The target is a nucleotidyltransferase domain-containing protein from Paenibacillus, possibly a single domain of it.

Target sequence: MQNIFEVAHTLVNHVRANFPEDIALIAYYGSYAQGTAAKRSDLDFFFIPATSDGYRASLQFVLEDISFDFWPISWERAERMAAFEEPQTTIIANCEILYVRSDEDCARFLKLRETTLQMSR

The starting design is a 69-residue minibinder: MVFRLPKDFPFPEEFIAEIVRLYLGAYPGYRISIEEISDDSEFPPPPAFPRPDDEEFRIFRVRVERIPQ

Structure prediction before any mutation:
């Protein structure tokens, strides 16, 4: 009955319609990104705000017992996570990218993944 | 079903209806009611990301009633 990825599409479309210049990247992580999701697994997103207005895209909802989180990670925090200076580096390394605002934003994020690889050596 | 949306979220009821409709799959035969509430106890703990300190949220409870055919 549920269509988790149609919900993800709706979130991306909402962000593109309402914050066209303010969100650099949207991704999901966790069991859905790793292909291990169960029927009632939560779907967790992060986005990288490009402007202070981008933080206003934050939201959360619960459909019965399934949680959907859509929360910001700043570029500065993503850099610290990629450098193992904060927890949850695997979010940067293993997320699935749904949207990037520009080729430059995409390249910037992929550099952070490369940093994660270099630091794990 | 509950939604926590930023205080100035554009068109919150349209967004909520769209998400619930997608979740249910088939919309005919349901009545959806949306109520703004103040209680956030139904939400799981937020992820361990810093939240902006200027975030205020509006909380909505959604009830779904099946209409007999």
């Amino acid at each position: 009955m549920q269509n988790i990825f149609e919900v993800a599409h709706t979130l991306v479309n909402h962000v593109r319609a309402n914050f066209p210049e303010d969100i650099a990247l949207i991704a999901y992580y966790g069991s859905y990104a790793q292909g291990t999701a169960a029927k009632r697994s939560d779907l967790d997103f992060f986005f990288i705000p490009a402007t202070s207005d981008g933080y206003r895209a934050s939201l959360q909802f619960v459909l019965e017992d399934i949680s959907f989180d859509f929360w910001p990670i700043s570029w500065e925090r993503a850099e610290r996570m990629a450098a193992f200076e904060e927890p949850q580096t695997t979010i940067i390394a293993n997320c699935e990218i749904l949207y990037v605002r520009s080729d430059e934003d995409c390249a910037r994020f992929l550099k952070l993944r490369e940093t994660t690889l270099q630091m794990s050596r | 079903m509950v939604f926590r949306l930023p205080k100035d979220f554009p068109f919150p009821e349209e967004f909520i209806a769209e998400i619930v409709r997608l979740y249910l799959g088939a919309y005919p035969g349901y009545r959806i009611s949306i109520e703004e509430i103040s209680d956030d106890s139904e939400f799981p703990p937020p992820p361990a990301f810093p939240r902006p300190d200027d975030e205020e949220f509006r909380i909505f409870r959604v009830r779904v009633e099946r209409i007999p055919q």

The target site comprises a strand running through Leu59, Gln60, Phe61, Val62 and Leu63, a helical face bearing Glu6, Thr10 and His14, and a patch around Trp71. The binder's first strand pairs with the target strand, its first helix meets the helical face, and a long loop reaches Trp71. All structures, and every gain, loss or unchanged outcome, are computational estimates rather than measurements. Each trial mutates the best design so far, called the template.

## Trial 1: positions 9 and 55

Methionine in place of both Phe9 and Glu55, two binder loop residues, is predicted to strengthen binding. Glu55 only grazes the target's Tyr55 and Arg56, whereas the flexible, nonpolar methionine rests against both. Met9 keeps little of the phenylalanine's contact with target His14 and Leu59. Position 55 is the likelier source of the gain, though neither mutation is tested alone. Both enter the template.

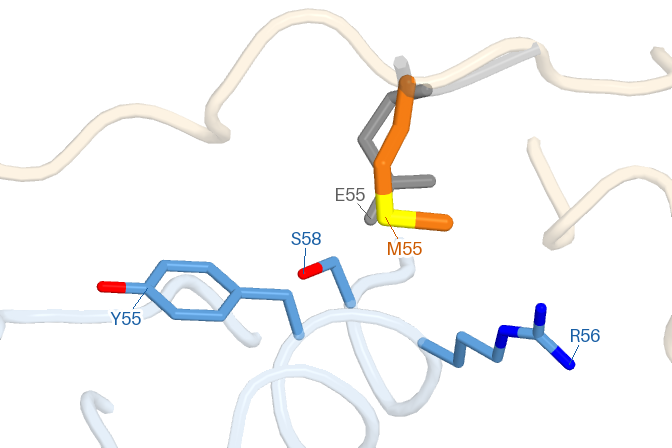
Methionine in place of Glu55 near target Tyr55, Arg56 and Ser58, with the old side chain gray, the new one orange and target residues blue. Each close-up shows one of several predicted models, with close polar atoms joined by dashes; some don't hold up in repeat predictions, and the text doesn't count them.

## Trial 2: position 5

With glutamate in place of Leu5 in the binder's first strand, the design scores far below the template. Leucine lies against target Leu59, but glutamate finds no stable partner. The pose shifts, and binder Val2 loses its backbone hydrogen bond to target Val62. A charge at this hydrophobic contact probably disrupts the strand pairing.

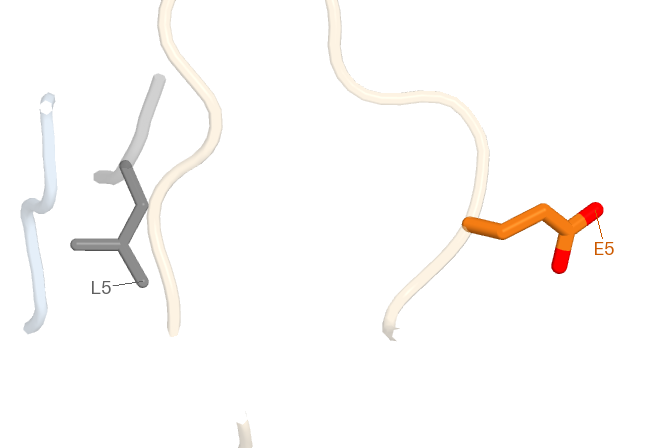
Glutamate in place of Leu5, with the old binder laid onto the new pose and no target residue close enough to draw.

## Trial 3: positions 8 and 50

Alanine in place of both Asp8 and Pro50, in the binder's loops, is expected to enhance affinity. Position 8 gives up a salt bridge to target Arg56. Ala50 sits against target Trp71, where proline only brushed Pro72 and Arg77, and binder Pro44 gains a backbone hydrogen bond to target Gln60. Removing the proline ring may let the long loop settle more closely, but the two effects cannot be separated. Both mutations are carried forward.

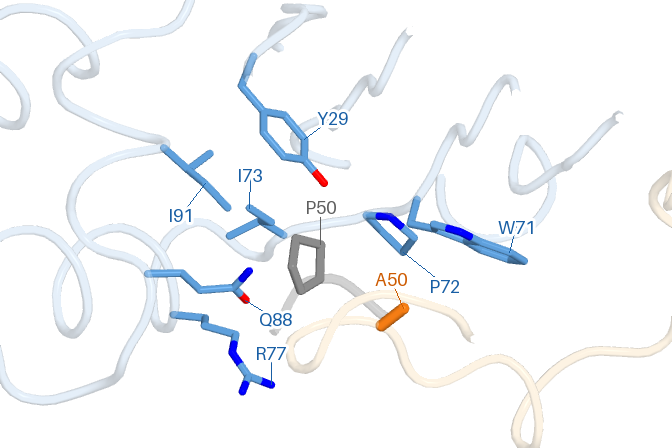
Alanine in place of Pro50, with target residues including Trp71, Pro72 and Arg77.

## Trial 4: positions 5 and 25

Valine in place of Leu5, together with lysine in place of Gly25, is predicted to weaken binding. Lys25, in a binder loop, adds a hydrogen bond to target Asn3 and a salt bridge to Glu6, but the shorter valine scarcely reaches target Leu59. Taken with trial 2, this suggests that position 5 needs both hydrophobicity and length, although losing the glycine could also cost something.

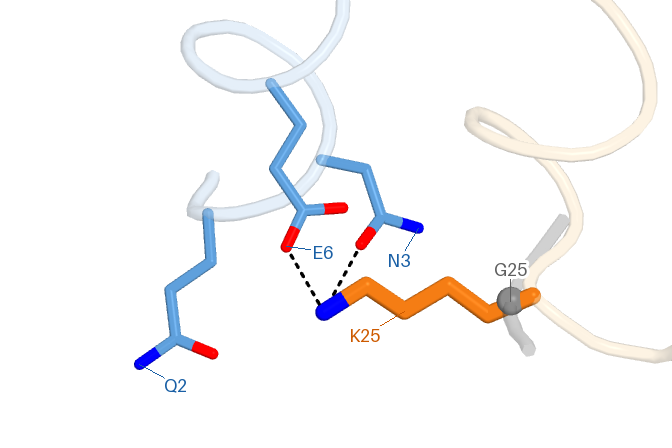
Lysine in place of Gly25, with target Gln2, Asn3 and Glu6.

## Trial 5: positions 4 and 50

A variant with tyrosine in place of Arg4 and glutamate in place of Ala50 scores far below the template. Tyr4 preserves the strand's backbone hydrogen bond and contact with target Gln60. Glu50 leaves target Trp71 for Ser74 and Arg77, while binder Pro44 loses its hold on target Gln60 and Ser67. The carboxylate may pull the loop out of position, though the tyrosine could share responsibility.

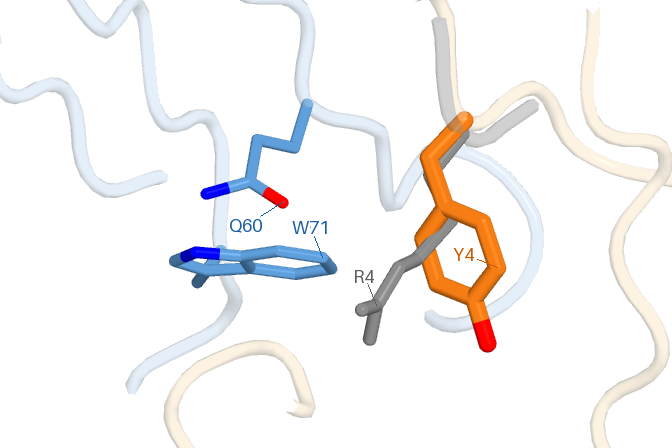
Tyrosine in place of Arg4, with target Gln60 and Trp71.

## Trial 6: positions 43 and 44

Tyrosine in place of Phe43 and threonine in place of Pro44 are together expected to reduce affinity sharply. In the template, Phe43 covers target Gln60 and Val62, while Pro44 hydrogen-bonds to Gln60 through its backbone and touches Ser67. Both replacements only skim Gln60. Added hydroxyl groups and the loss of proline's rigidity plausibly loosen this part of the loop.

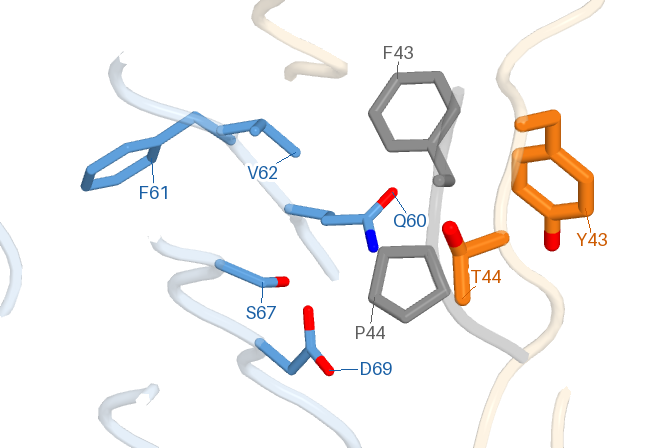
Tyrosine in place of Phe43 and threonine in place of Pro44, with target residues including Gln60, Val62 and Ser67.

## Trial 7: positions 3 and 15

With tyrosine in place of Phe3 and glycine in place of Phe15, the design scores far below the template, and no reliable binding arrangement emerges. The original rings, one from the strand and one from the helix, converge on target Phe61, with Phe3 also meeting Leu63 and Phe15 meeting His14 and Leu59. Glycine removes a large nonpolar surface and can destabilize a helix, while tyrosine brings a hydroxyl into the cluster. Either could be responsible.

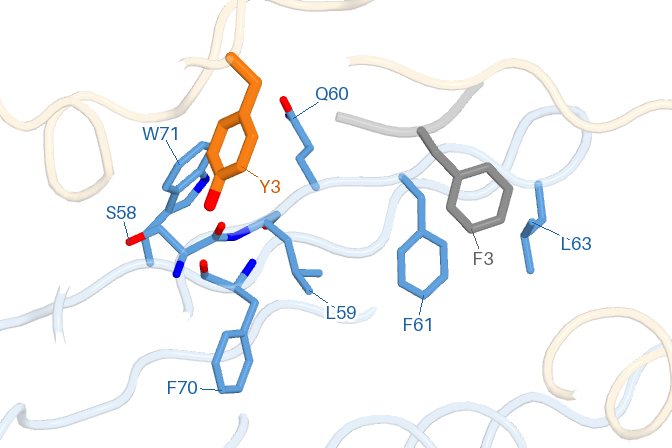
Tyrosine in place of Phe3, laid onto the earlier design's pose, with target residues including Leu59, Phe61 and Leu63.

## Trial 8: position 3

Isoleucine in place of Phe3 is predicted to weaken binding greatly. It still touches target Phe61 and Leu63, but binder Ile19 loses Leu63, and binder Pro44 loses target Gln60 and Ser67. Hydrophobicity alone appears insufficient here, and the flat ring may help position neighboring binder residues.

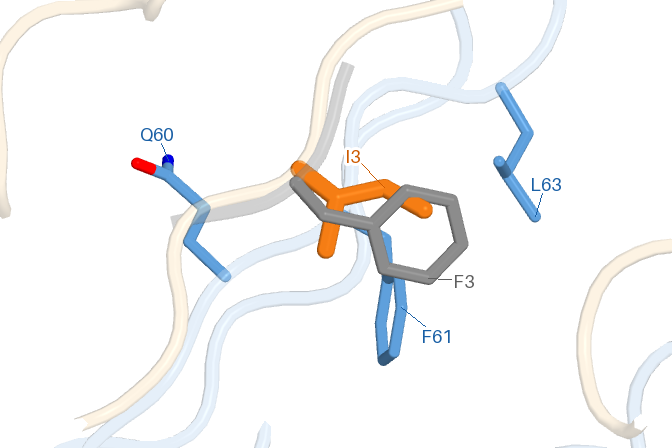
Isoleucine in place of Phe3, with target Gln60, Phe61 and Leu63.

## Trial 9: positions 10 and 55

The combination of glycine in place of Pro10 and arginine in place of Met55 scores below the template. Gly10 gains a backbone hydrogen bond to target Asn18. Arg55 hydrogen-bonds to target Ser58 and reaches Trp71, but gives up the methionine's contacts with target Tyr55 and Pro72. Lost nonpolar contact or a more flexible loop at position 10 may outweigh the new bonds.

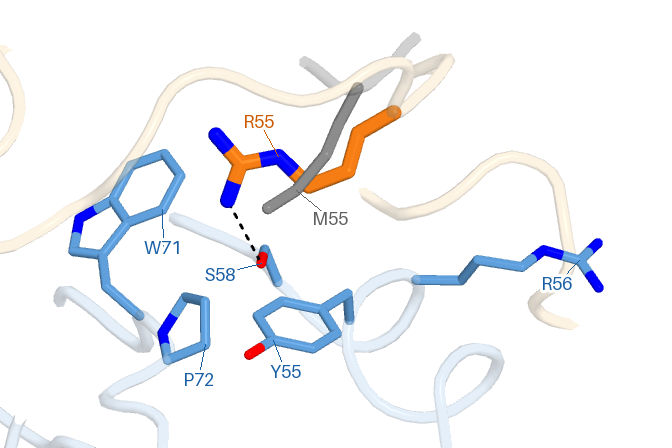
Arginine in place of Met55, with target residues including Tyr55, Ser58, Trp71 and Pro72.

## Trial 10: position 22

Arginine in place of Leu22, on the binder's helix, is expected to enhance affinity. It retains leucine's contact with target Thr10 and adds a salt bridge to Glu6, while binder Tyr23 gains contact with target Val7. Arginine likely suits this spot because its long stem lies along the target helix and its charge meets an acidic partner. The mutation joins the template.

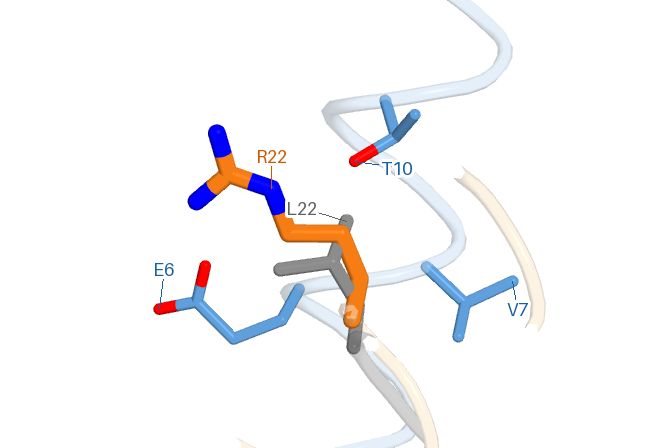
Arginine in place of Leu22, with target Glu6, Val7 and Thr10.

## Trial 11: position 3

Methionine in place of Phe3 scores below the template. It keeps contact with target Phe61 but not Leu63, and binder Ile19 again loses Leu63. The penalty is milder than with isoleucine, perhaps because a flexible chain mimics the ring's reach better than a branched one.

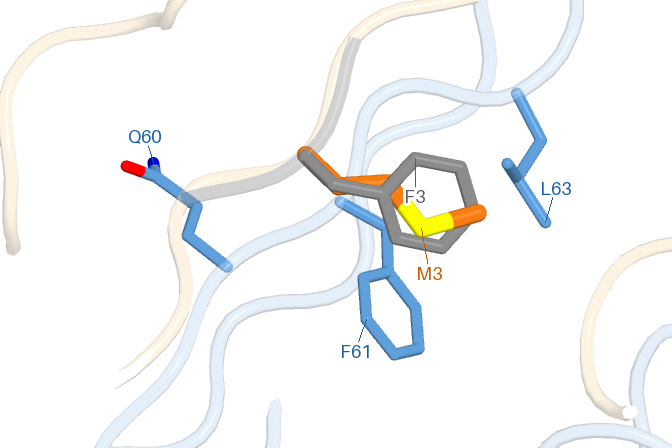
Methionine in place of Phe3, with target Gln60, Phe61 and Leu63.

## Trial 12: positions 11 and 23

Glutamate in place of Phe11 with phenylalanine in place of Tyr23 leaves predicted binding about the same. Neither residue at loop position 11 makes lasting contact with the target. On the helix, Phe23 loses hydrogen bonds to target Asn3 and Glu64, but stays against Val7, Leu63 and Glu64 and adds Gln2 and Ile66, apparently an even trade. Neither mutation is kept.

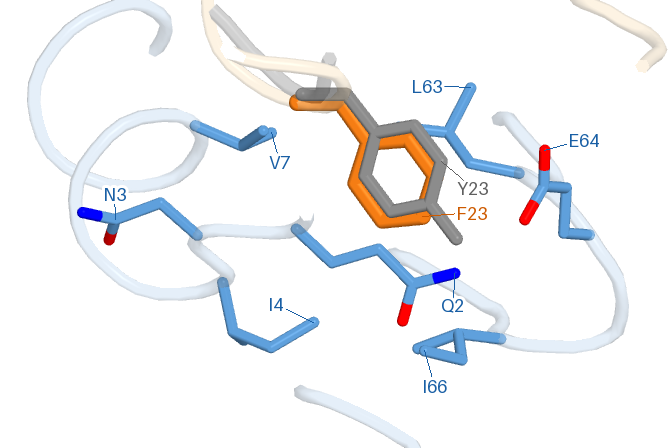
Phenylalanine in place of Tyr23, with target residues including Val7, Leu63, Glu64 and Ile66.

## Trial 13: position 46

With isoleucine in place of Pro46, the design scores level with the template, which is retained. Isoleucine makes fuller contact with target Trp71, but binder Phe49 loses its contact with target Phe46 and its backbone hydrogen bond to Arg77. These changes within one loop may cancel.

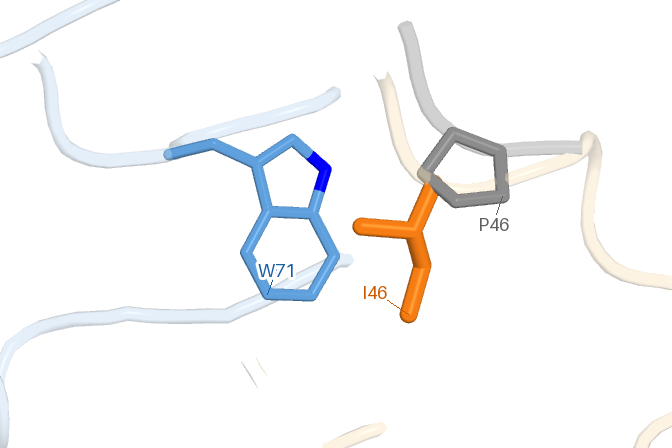
Isoleucine in place of Pro46, with target Trp71.

## Trial 14: positions 3 and 24

Isoleucine in place of both Phe3 and Leu24 is expected to reduce affinity substantially. Helix position 24 only grazes target Asn3 with either side chain. Ile3 still meets target Phe61 and Leu63, yet the binder's Phe15, Ile19 and Arg22 lose contact with target Leu11, Leu63 and Thr10, respectively. Trial 8 suggests that Ile3 alone could account for the drop.

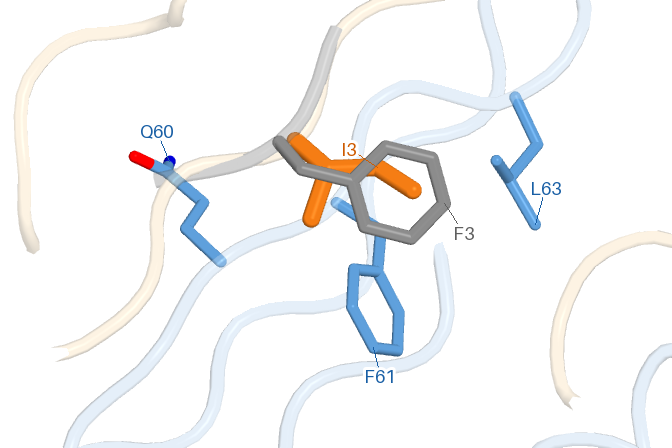
Isoleucine in place of Phe3, with target Gln60, Phe61 and Leu63.

## Trial 15: positions 43 and 46

Leucine in place of Phe43 alongside isoleucine in place of Pro46 has little effect on predicted affinity, and neither is adopted. Leu43 keeps target Gln60 but loses Val62, and Ile46 again leans on Trp71. Since Ile46 alone is neutral, position 43 seems to tolerate a smaller nonpolar residue.

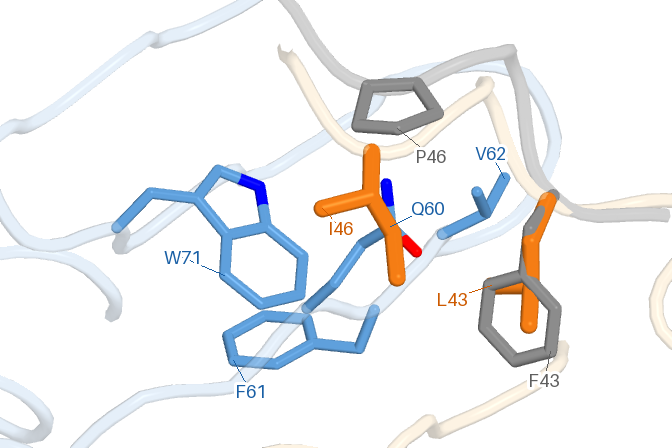
Leucine in place of Phe43 and isoleucine in place of Pro46, with target Gln60, Phe61, Val62 and Trp71.

## Trial 16: position 23

Phenylalanine in place of Tyr23 scores about the same as the template and is not kept. The hydrogen bond to target Glu64 disappears, the backbone bond to Asn3 remains, and the ring again gains Gln2 and Ile66. The hydroxyl appears dispensable.

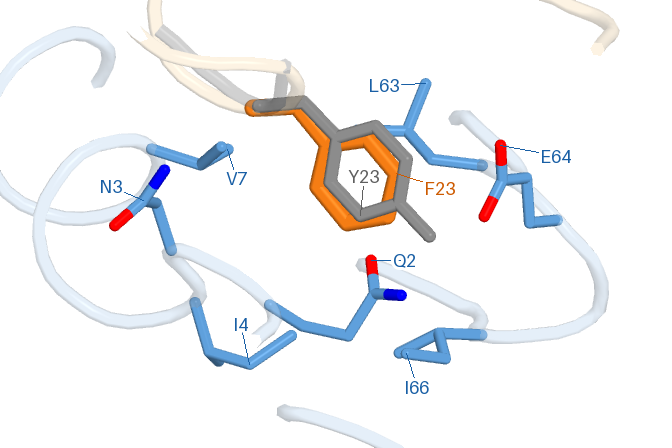
Phenylalanine in place of Tyr23, with target residues including Asn3, Leu63, Glu64 and Ile66.

## The final design and the target's preferences

The best design comes from trial 10 and carries Ala8, Met9, Arg22, Ala50 and Met55. It scores far above the starting design, and its interface is predicted with confidence.

Final sequence: MVFRLPKAMPFPEEFIAEIVRRYLGAYPGYRISIEEISDDSEFPPPPAFARPDDMEFRIFRVRVERIPQ

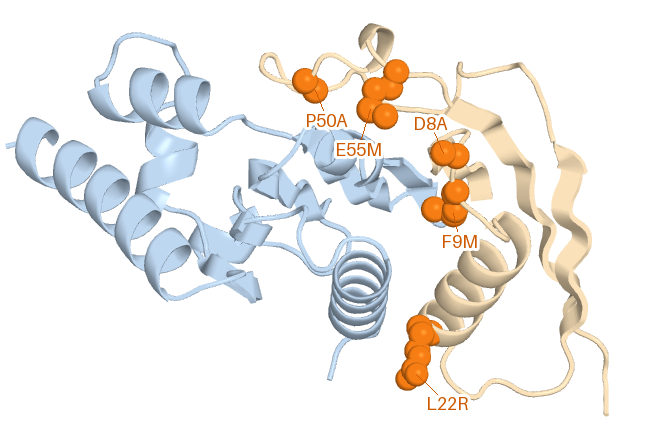
The whole final complex, with the target pale blue, the binder pale orange and side chains that differ from the start as orange spheres.

The predictions favor a binder strand paired with target Gln60 and Val62, backed by a hydrophobic cluster over target Leu59, Phe61 and Leu63. Phenylalanine at binder position 3 outperforms isoleucine and methionine, and leucine is the preferred residue at 5, with Phe15 and Ile19 completing the cluster. On the helix, they favor arginine at 22 opposite target Glu6 and either tyrosine or phenylalanine at 23.

In the long loop, the favored designs have phenylalanine or leucine at 43, proline at 44, and the untested Phe49 lodged among target Tyr29, Trp71 and Ile91. Alanine at 50 and methionine at 55 also appear suitable, though only paired mutations support them. The predictions argue against replacing the ring at 3, placing a charge at 5, and trading nonpolar contacts in the long loop for polar ones, even where new hydrogen bonds form.